# Editing a nanobody against a Caenorhabditis DUF38 protein

The target is a DUF38 domain-containing protein from Caenorhabditis, possibly just one domain of it: MQLESTKDWDLYLDRCPDLGVGFARKFMDIDVNIRSSLNFGSVSNETIDDFIERMGDLKIFDRTDALVRFETNNPEKHMIMKKFERRQYSREHRFVMVVVSADIEASQYDNYLFG

The starting binder is a nanobody (VHH): QVQLVESGGGSVQAGGSLRLSCAASGRTSDIDDMAWFRQAPGKERENVAVILLDDGITYYAESVKGRFTISRDNAKNTVYLQMNSLKPEDTAVYYCAAKTSDDFRFMRPEYYNYWGQGTQVTVSS

Predicted complex (target, then binder):
């Protein structure tokens, strides 16, 4: 079944007007492959808490000021979203989200997000 | 335009320590990130550690977290890799690399523009 369609998504956007909510819901719904990812920018200093609020009811497995790990519709897959900043690039605030195995440890987050 | 020279490699017994150095010269103001990669015989080159030069934030491969530390000399264009609690599986050629692009996937080798010649680290059991 999963071999019948391409579910490897690797998206880089300059801006995302809904803070990535539409893509997050899409990734949750269509069972995209591990390491499918989205990177997008924000100039309004939006936060992970803003994302969580906009998503509504969301089962969260890990949360910090800059990171959230949450459910997908596949119990074997989770999503991680992290906010990071590069001062060298005009204080650009970026978000990266990635699909991961539900079994990963927190020590693996950076490898999935930036690897 | 950028040259990277590694030093500090060698042979050590398991449980030992080594410190690698990487001196950057040339047009070093263009460098965004510096990293260490390694390649064992028959394996793909893999990230070991990254330092973002703008704020000093560091990232590590899972296999070396808690054992290796990447750092830089504030007064010089030199980065270091302190390797503690070394294991035979750490045996590899270690490469220093520099990245001038703004790509966020700074743990992937294909985004690095400049590479050193490599230095051999051998850990015997």
């Amino acid at each position: 079944m999963q071999l019948e369609s391409t579910k490897d998504w690797d998206l880089y956007l300059d801006r995302c007007p809904d803070l990535g909510v539409g893509f997050a819901r899409k990734f949750m719904d269509i069972d995209v492959n591990i390491r499918s990812s989205l990177n997008f920018g924000s100039v309004s200093n939006e936060t992970i808490d803003d994302f969580i609020e906009r998503m509504g009811d969301l089962k969260i497995f890990d949360r910090t000021d800059a990171l959230v790990r949450f459910e997908t519709n596949n119990p074997e897959k989770h999503m991680i979203m992290k906010k990071f900043e590069r001062r060298q690039y005009s204080r650009e605030h970026r978000f990266v989200m990635v699909v991961v195995s539900a079994d990963i440890e927190a020590s693996q987050y950076d490898n999935y997000l930036f690897g | 335009q950028v040259q990277l020279v590694e030093s500090g490699g060698g042979s050590v017994q398991a449980g030992g320590s080594l410190r690698l150095s990487c001196a950057a010269s040339g047009r070093t103001s263009d460098i965004d990130d510096m990293a260490w990669f390694r390649q064992a015989p028959g394996k793909e080159r893999e990230n070991v550690a990254v330092i973002l030069l703008d704020d000093g934030i560091t990232y590590y491969a899972e296999s070396v977290k808690g054992r290796f530390t990447i750092s830089r000399d504030n007064a010089k264009n030199t980065v270091y890799l302190q390797m503690n609690s070394l294991k035979p599986e750490d045996t590899a050629v270690y490469y220093c690399a520099a990245k001038t692009s703004d790509d966020f996937r700074f743990m992937r080798p294909e985004y690095y523009n400049y590479w050193g010649q490599g230095t051999q680290v051998t850990v015997s059991s």

On the target, the site spans a strand surface including Asp10, Tyr12, Ser37, Asn39, Phe84 and Val96, a loop around Arg86, and a helical stretch from Ser107 to Phe114, followed by the terminal Gly115. The nanobody's CDR1 and CDR2 meet the loop, CDR3 covers the strands and the chain end, and CDR2 and the nearby framework reach the helical stretch.

All structures and binding outcomes here come from computation, and none has been measured. Numbering runs sequentially along each chain, with no antibody scheme. Each variant is compared with the working design, the best so far, which is initially the starting sequence.

## 1. F106Y

With F106Y in CDR3, the modelled interface deteriorates. Binder Phe106 rests against target Phe114, while the tyrosine variant cannot be placed reliably. The only chemical difference is a hydroxyl, which may be costly to bury without a hydrogen-bond partner. Phe106 stays.

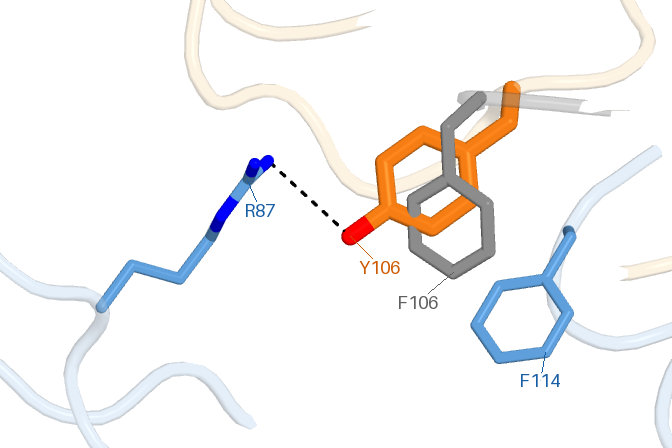
F106Y is shown with the old side chain in gray, the new one in orange, and target Arg87 and Phe114 in blue. Dashes in these pictures mark polar contacts in a single prediction; the text follows the consensus of the predictions, so the two can differ.

## 2. L52V

L52V, in CDR2, leaves predicted binding about unchanged. Binder Leu52 lies against target Arg86. Valine's contacts are uncertain, but the tie suggests that a shorter aliphatic side chain can serve about as well. The working design keeps leucine.

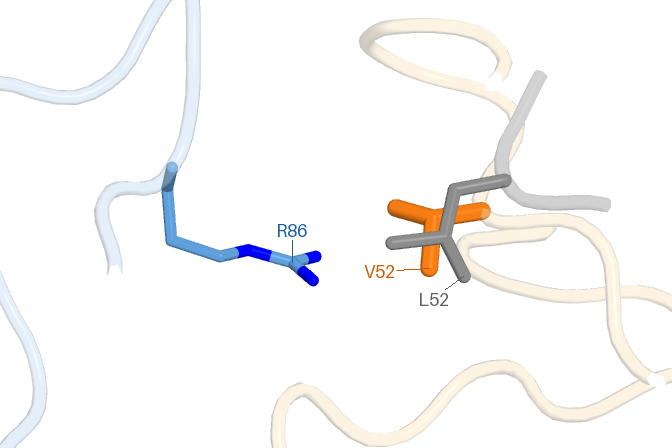
L52V is shown beside target Arg86.

## 3. R105G

The CDR3 edit R105G is predicted to weaken binding. Binder Arg105 forms a salt bridge with target Asp10 and a hydrogen bond with target Ser37. The variant gives no dependable bound model, but glycine has no side chain to make either interaction, and its flexibility may also loosen the loop. The edit is dropped.

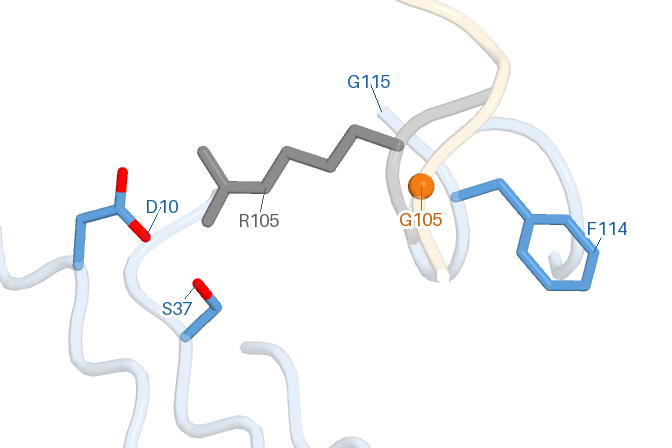
R105G appears with target Asp10, Ser37, Phe114 and Gly115.

## 4. R105M

R105M comes out behind in the prediction. Methionine keeps much of arginine's reach but lacks the charged, hydrogen-donating tip that meets target Asp10 and Ser37. Its placement is unresolved, though length alone seems insufficient. Arg105 remains.

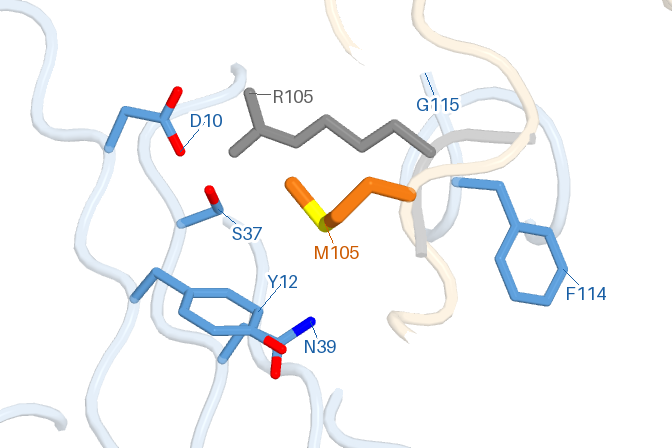
R105M is drawn among target Asp10, Tyr12, Ser37 and Asn39.

## 5. R105I

The R105I variant is expected to be a weaker binder and is set aside. Isoleucine cannot reproduce the polar links to target Asp10 and Ser37, and its branching next to the backbone may constrain CDR3. Without a trustworthy bound structure, these possibilities cannot be separated.

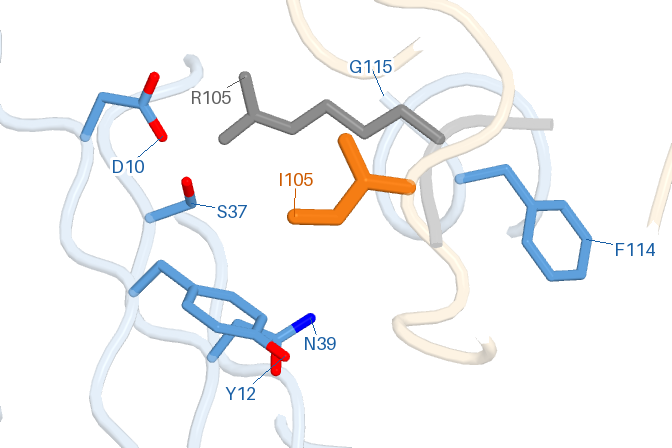
Target Asp10, Tyr12, Ser37 and Phe114 are shown around R105I.

## 6. L52K

L52K is predicted to weaken binding, so leucine stays. The edit puts a positive charge where the binder has a neutral side chain against target Arg86. Repulsion is a plausible cause, although the model does not settle where the lysine goes.

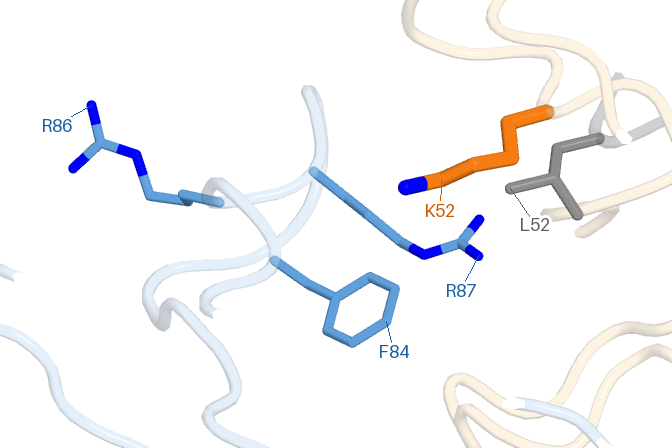
L52K appears with target Phe84, Arg86 and Arg87.

## 7. D54Y

The modelled interface deteriorates with D54Y in CDR2. Binder Asp54 makes a salt bridge with target Arg86, hydrogen-bonds to the backbone of Arg87 and Gln88, and sits against Gln88. The variant's geometry is uncertain, but a large neutral ring is unlikely to replace a compact carboxylate in this basic loop. Asp54 is retained.

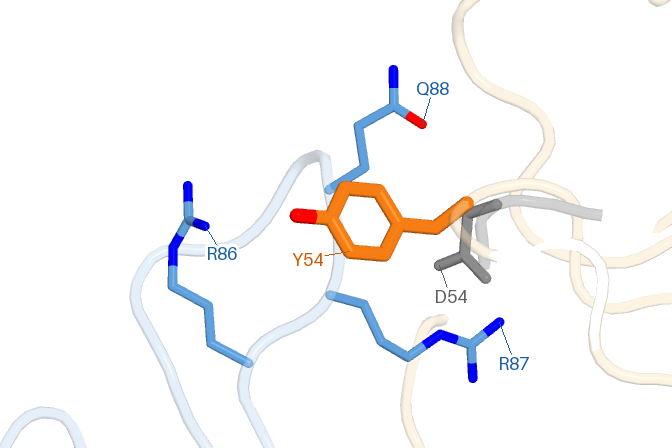
D54Y is shown with target Arg86, Arg87 and Gln88.

## 8. R105L

With R105L, the nanobody is predicted to bind more weakly, and the edit is discarded. No reliable arrangement emerges for leucine, whose side chain cannot bond to target Asp10 or Ser37. Together with glycine, methionine and isoleucine, it suggests that this position needs a positive charge, a hydrogen-bond donor, or both.

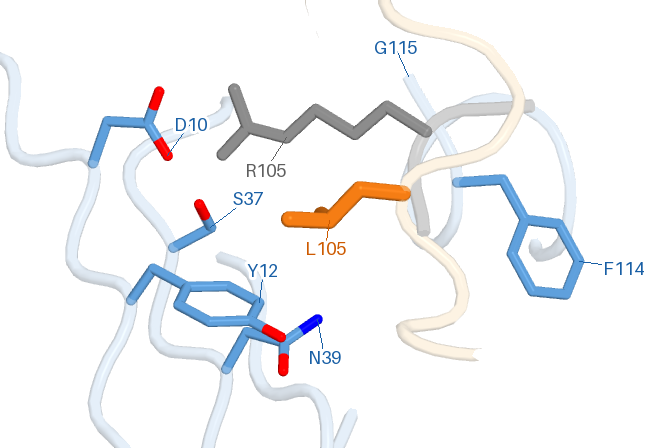
R105L is drawn near target Asp10, Ser37, Asn39 and Phe114.

## 9. R108E

R108E, a charge reversal in CDR3, comes out behind in the prediction. Binder Arg108 touches target Gly115, where the modelled chain ends. Glutamate could be repelled by a terminal carboxylate there, but its contacts cannot be established. The working design keeps Arg108.

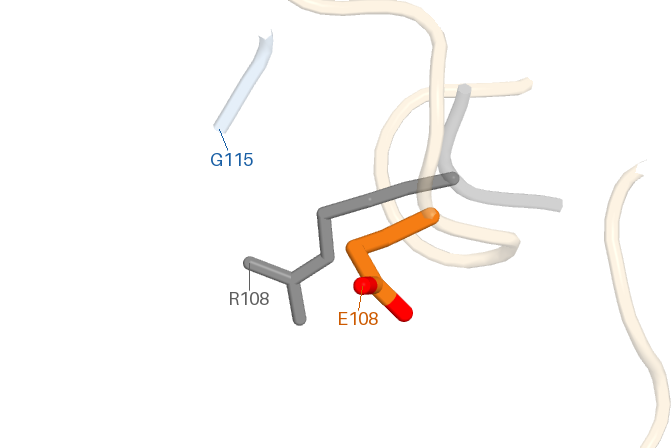
R108E is shown next to target Gly115.

## 10. D33N

The CDR1 edit D33N comes out roughly level in the prediction and is not adopted. Binder Asp33 has a salt bridge with target Arg86, which neutral asparagine cannot keep. The new contacts are unclear, but this charge appears dispensable, perhaps because binder Asp54 also pairs with Arg86.

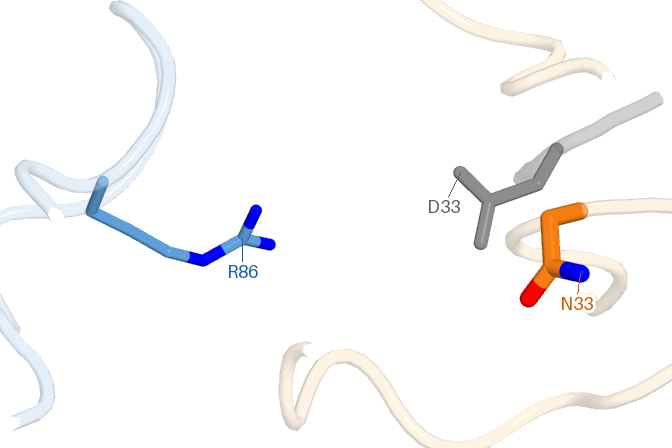
D33N appears alongside target Arg86.

## 11. L52F

L52F is expected to give a weaker binder. Phenylalanine is hydrophobic like leucine but larger and more rigid, and the space beside target Arg86 may not accommodate it. Crowding would fit the tolerance for valine, though no firm model of the complex confirms it. Leu52 stays.

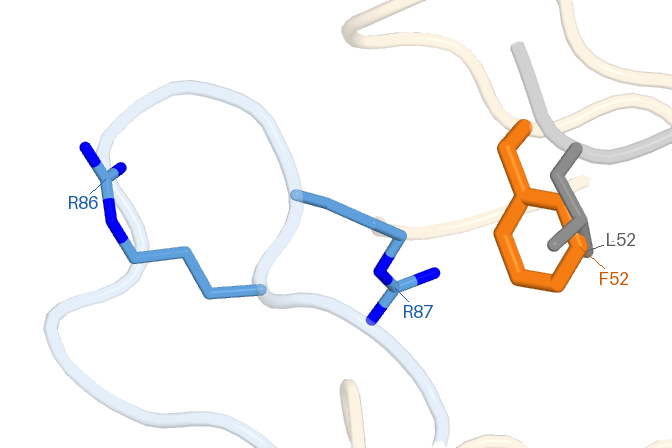
L52F is drawn with target Arg86 and Arg87.

## 12. F104V

With F104V in CDR3, the modelled interface improves greatly. Binder Phe104 spreads over target Tyr12, Asn39, Phe84 and Val96, whereas valine sits against Phe84 and Arg94. Its neighbours gain contacts too: binder Asp103 reaches target Tyr12, and binder Phe106 reaches target Phe84.

At the target loop, binder Asp32 takes over the Arg86 salt bridge from Asp33 and loses its hydrogen bond to Gln88, while binder Asp54 releases the Arg87 backbone. The smaller side chain may let CDR3 as a whole seat better on the strands. This variant becomes the working design.

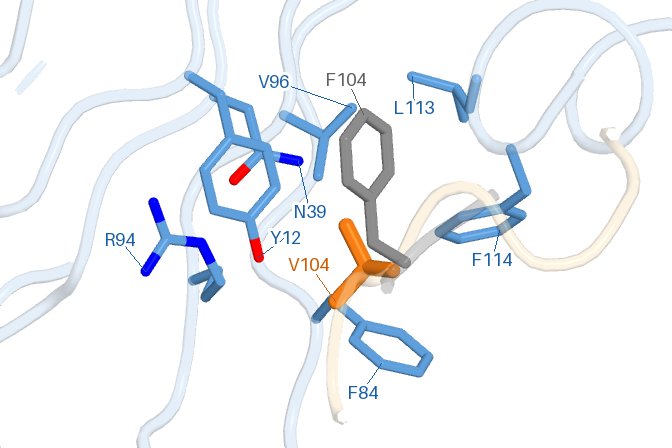
F104V is shown among target Tyr12, Asn39, Phe84, Arg94 and Val96.

## 13. R105K

R105K is predicted to strengthen binding. In the working design, binder Arg105 pairs with target Asp10 and leans on Tyr12. Lysine instead hydrogen-bonds to target Ser37 and the Leu113 backbone, and lies along Phe114.

Elsewhere, the salt bridge to target Arg86 passes from binder Asp32 back to Asp33, and Asp54 regains the target Arg87 backbone. Binder Val104 picks up target Asn39, while binder Asp103 leaves target Tyr12. Since lysine gives up the Asp10 pairing, what the uncharged replacements lacked may be a positive, hydrogen-donating tip more than that particular bridge, although they were tried with Phe104 present. R105K is carried forward.

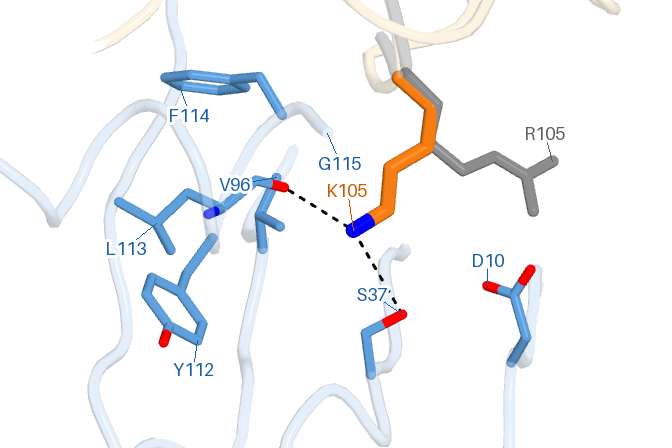
R105K appears with target Asp10, Ser37, Leu113 and Phe114.

## 14. L52Q

The L52Q variant is predicted to bind more weakly. Binder Leu52 now touches both target Phe84 and Arg86, and glutamine keeps only Arg86. Losing nonpolar contact with the aromatic ring probably accounts for the difference, and leucine is retained.

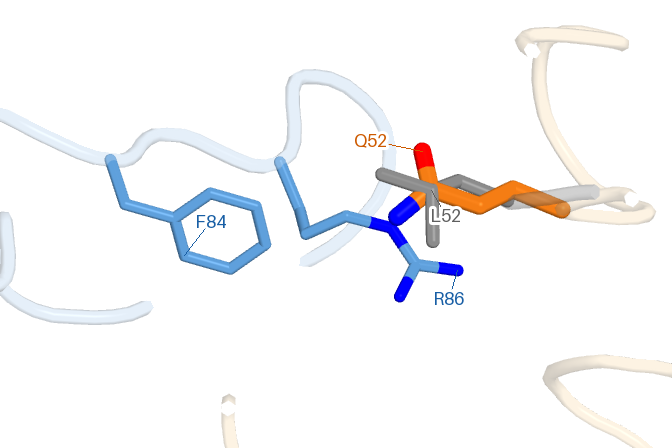
L52Q is drawn beside target Phe84 and Arg86.

## 15. V104D

V104D comes out far behind in the prediction. Binder Val104 nestles among target Asn39, Phe84, Arg94 and Val96, while the aspartate variant has no convincing placement. Even with Arg94 nearby, stripping water from a carboxylate against this partly hydrophobic patch is probably expensive. Val104 stays.

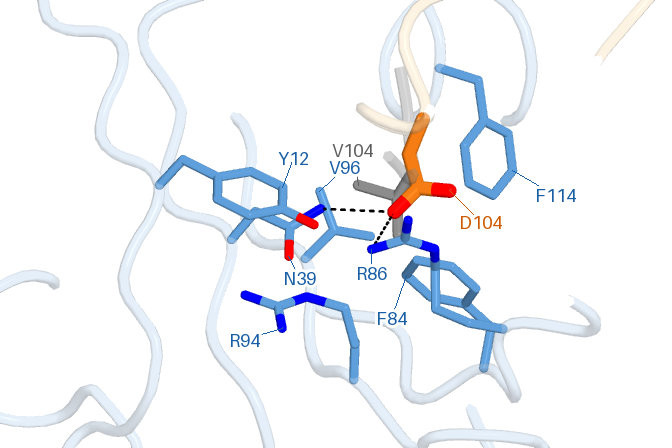
Target Asn39, Phe84, Arg94 and Val96 are shown around V104D.

## 16. M107F

With M107F in CDR3, the modelled interface deteriorates sharply. Binder Met107 contacts target Asn111 and Phe114 and shares a backbone-to-backbone hydrogen bond with Phe114. Phenylalanine keeps the packing and adds target Gly115, but loses that bond.

Binder Asp102 and Asp103 gain contacts with target Tyr12. However, target Arg86 loses its backbone hydrogen bond with binder Asp32 and its packing with Leu52, and binder Glu62 no longer bonds to target Ser107. The rigid ring may push the CDR3 backbone out of register. The edit is rejected.

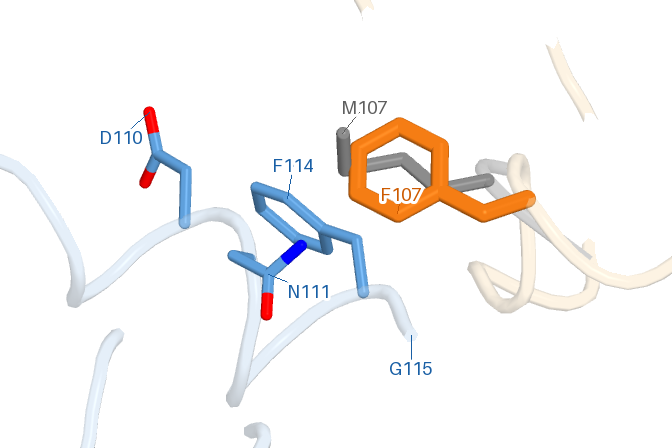
M107F appears with target Asp110, Asn111, Phe114 and Gly115.

## 17. F106H

The F106H variant is expected to be a much weaker binder. Binder Phe106 now contacts target Phe84 and Phe114, with a main-chain hydrogen bond to the latter. Histidine's position cannot be read with confidence. As with tyrosine, a more polar ring seems poorly suited to these nonpolar neighbours, and Phe106 is kept.

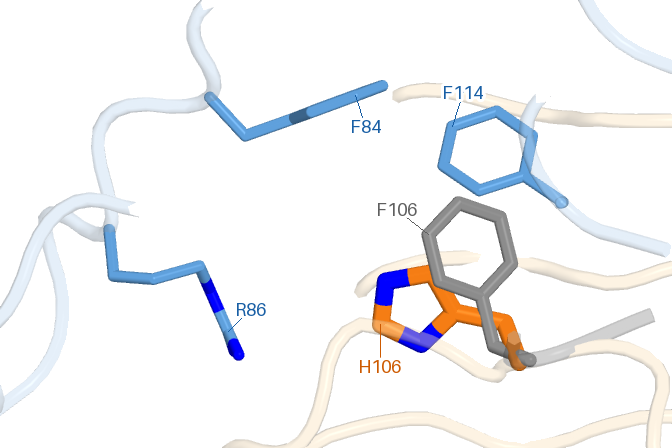
F106H is shown with target Phe84, Arg86 and Phe114.

## 18. K99G

With K99G in CDR3, the nanobody is predicted to bind more tightly. Neither the lysine nor the glycine touches the target consistently, so direct contacts do not explain the result. Binder Asp103 gains packing with target Tyr12 and a hydrogen bond to Asn39, while the hydrogen bonds from binder Asp32 to target Arg86 and from binder Glu62 to target Ser107 disappear.

Glycine may let the loop relax. The edit also removes a positive charge that lies near target Arg86 in the starting model, which could help. K99G joins the working design.

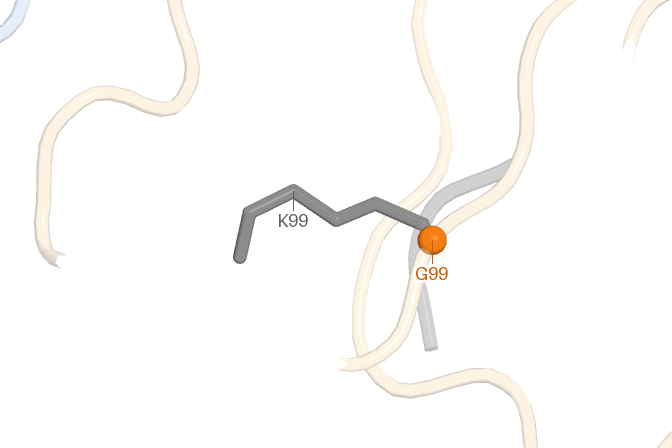
K99G is shown alone, with no target residue close enough to be drawn.

## The resulting design

The best design overall carries K99G, F104V and R105K: QVQLVESGGGSVQAGGSLRLSCAASGRTSDIDDMAWFRQAPGKERENVAVILLDDGITYYAESVKGRFTISRDNAKNTVYLQMNSLKPEDTAVYYCAAGTSDDVKFMRPEYYNYWGQGTQVTVSS

It comes out far ahead of the start in the prediction, and its interface is modelled with confidence. Several unedited residues have new partners: binder Asp32 and Asp33 form salt bridges with target Arg91, and binder Arg108 now pairs with target Asp10.

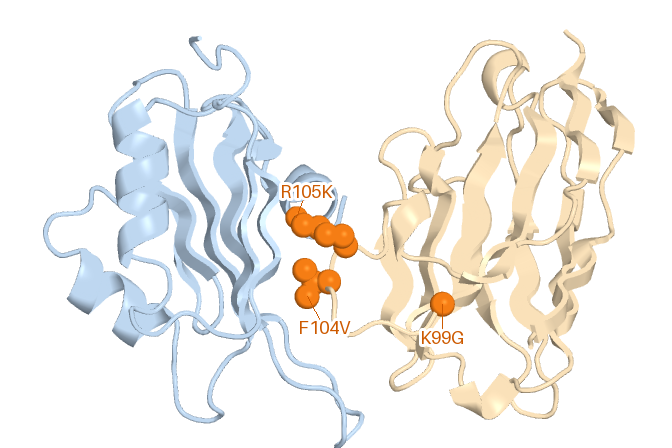
The whole final complex is shown with the target in pale blue, the binder in pale orange, and the side chains that differ from the start as orange spheres.

## What this target wants from a binder

The predictions favor a closely fitted CDR3 across target Phe84, Val96 and Phe114, carried by binder positions 104 to 108. They prefer compact, nonpolar valine at 104 to a bulky ring or an acid. At 105 they favor a positive hydrogen-bond donor, with lysine ahead of arginine, and disfavor glycine and hydrophobic replacements. Position 106 does better with phenylalanine than with more polar rings, and 107 with flexible methionine than with phenylalanine, perhaps because this preserves backbone pairing with target Phe114. Arginine is preferred to glutamate at 108, although its Gly115 contact could differ if the natural target chain continues.

Facing the target's basic loop, the predictions favor aspartate over tyrosine at binder position 54 and a modest aliphatic residue at 52, where lysine, glutamine and phenylalanine are best avoided. The charge at 33 appears less important, at least in the starting design. At 99, away from steady contact, they favor glycine over lysine, which suggests that residues supporting the loop matter along with those touching the target.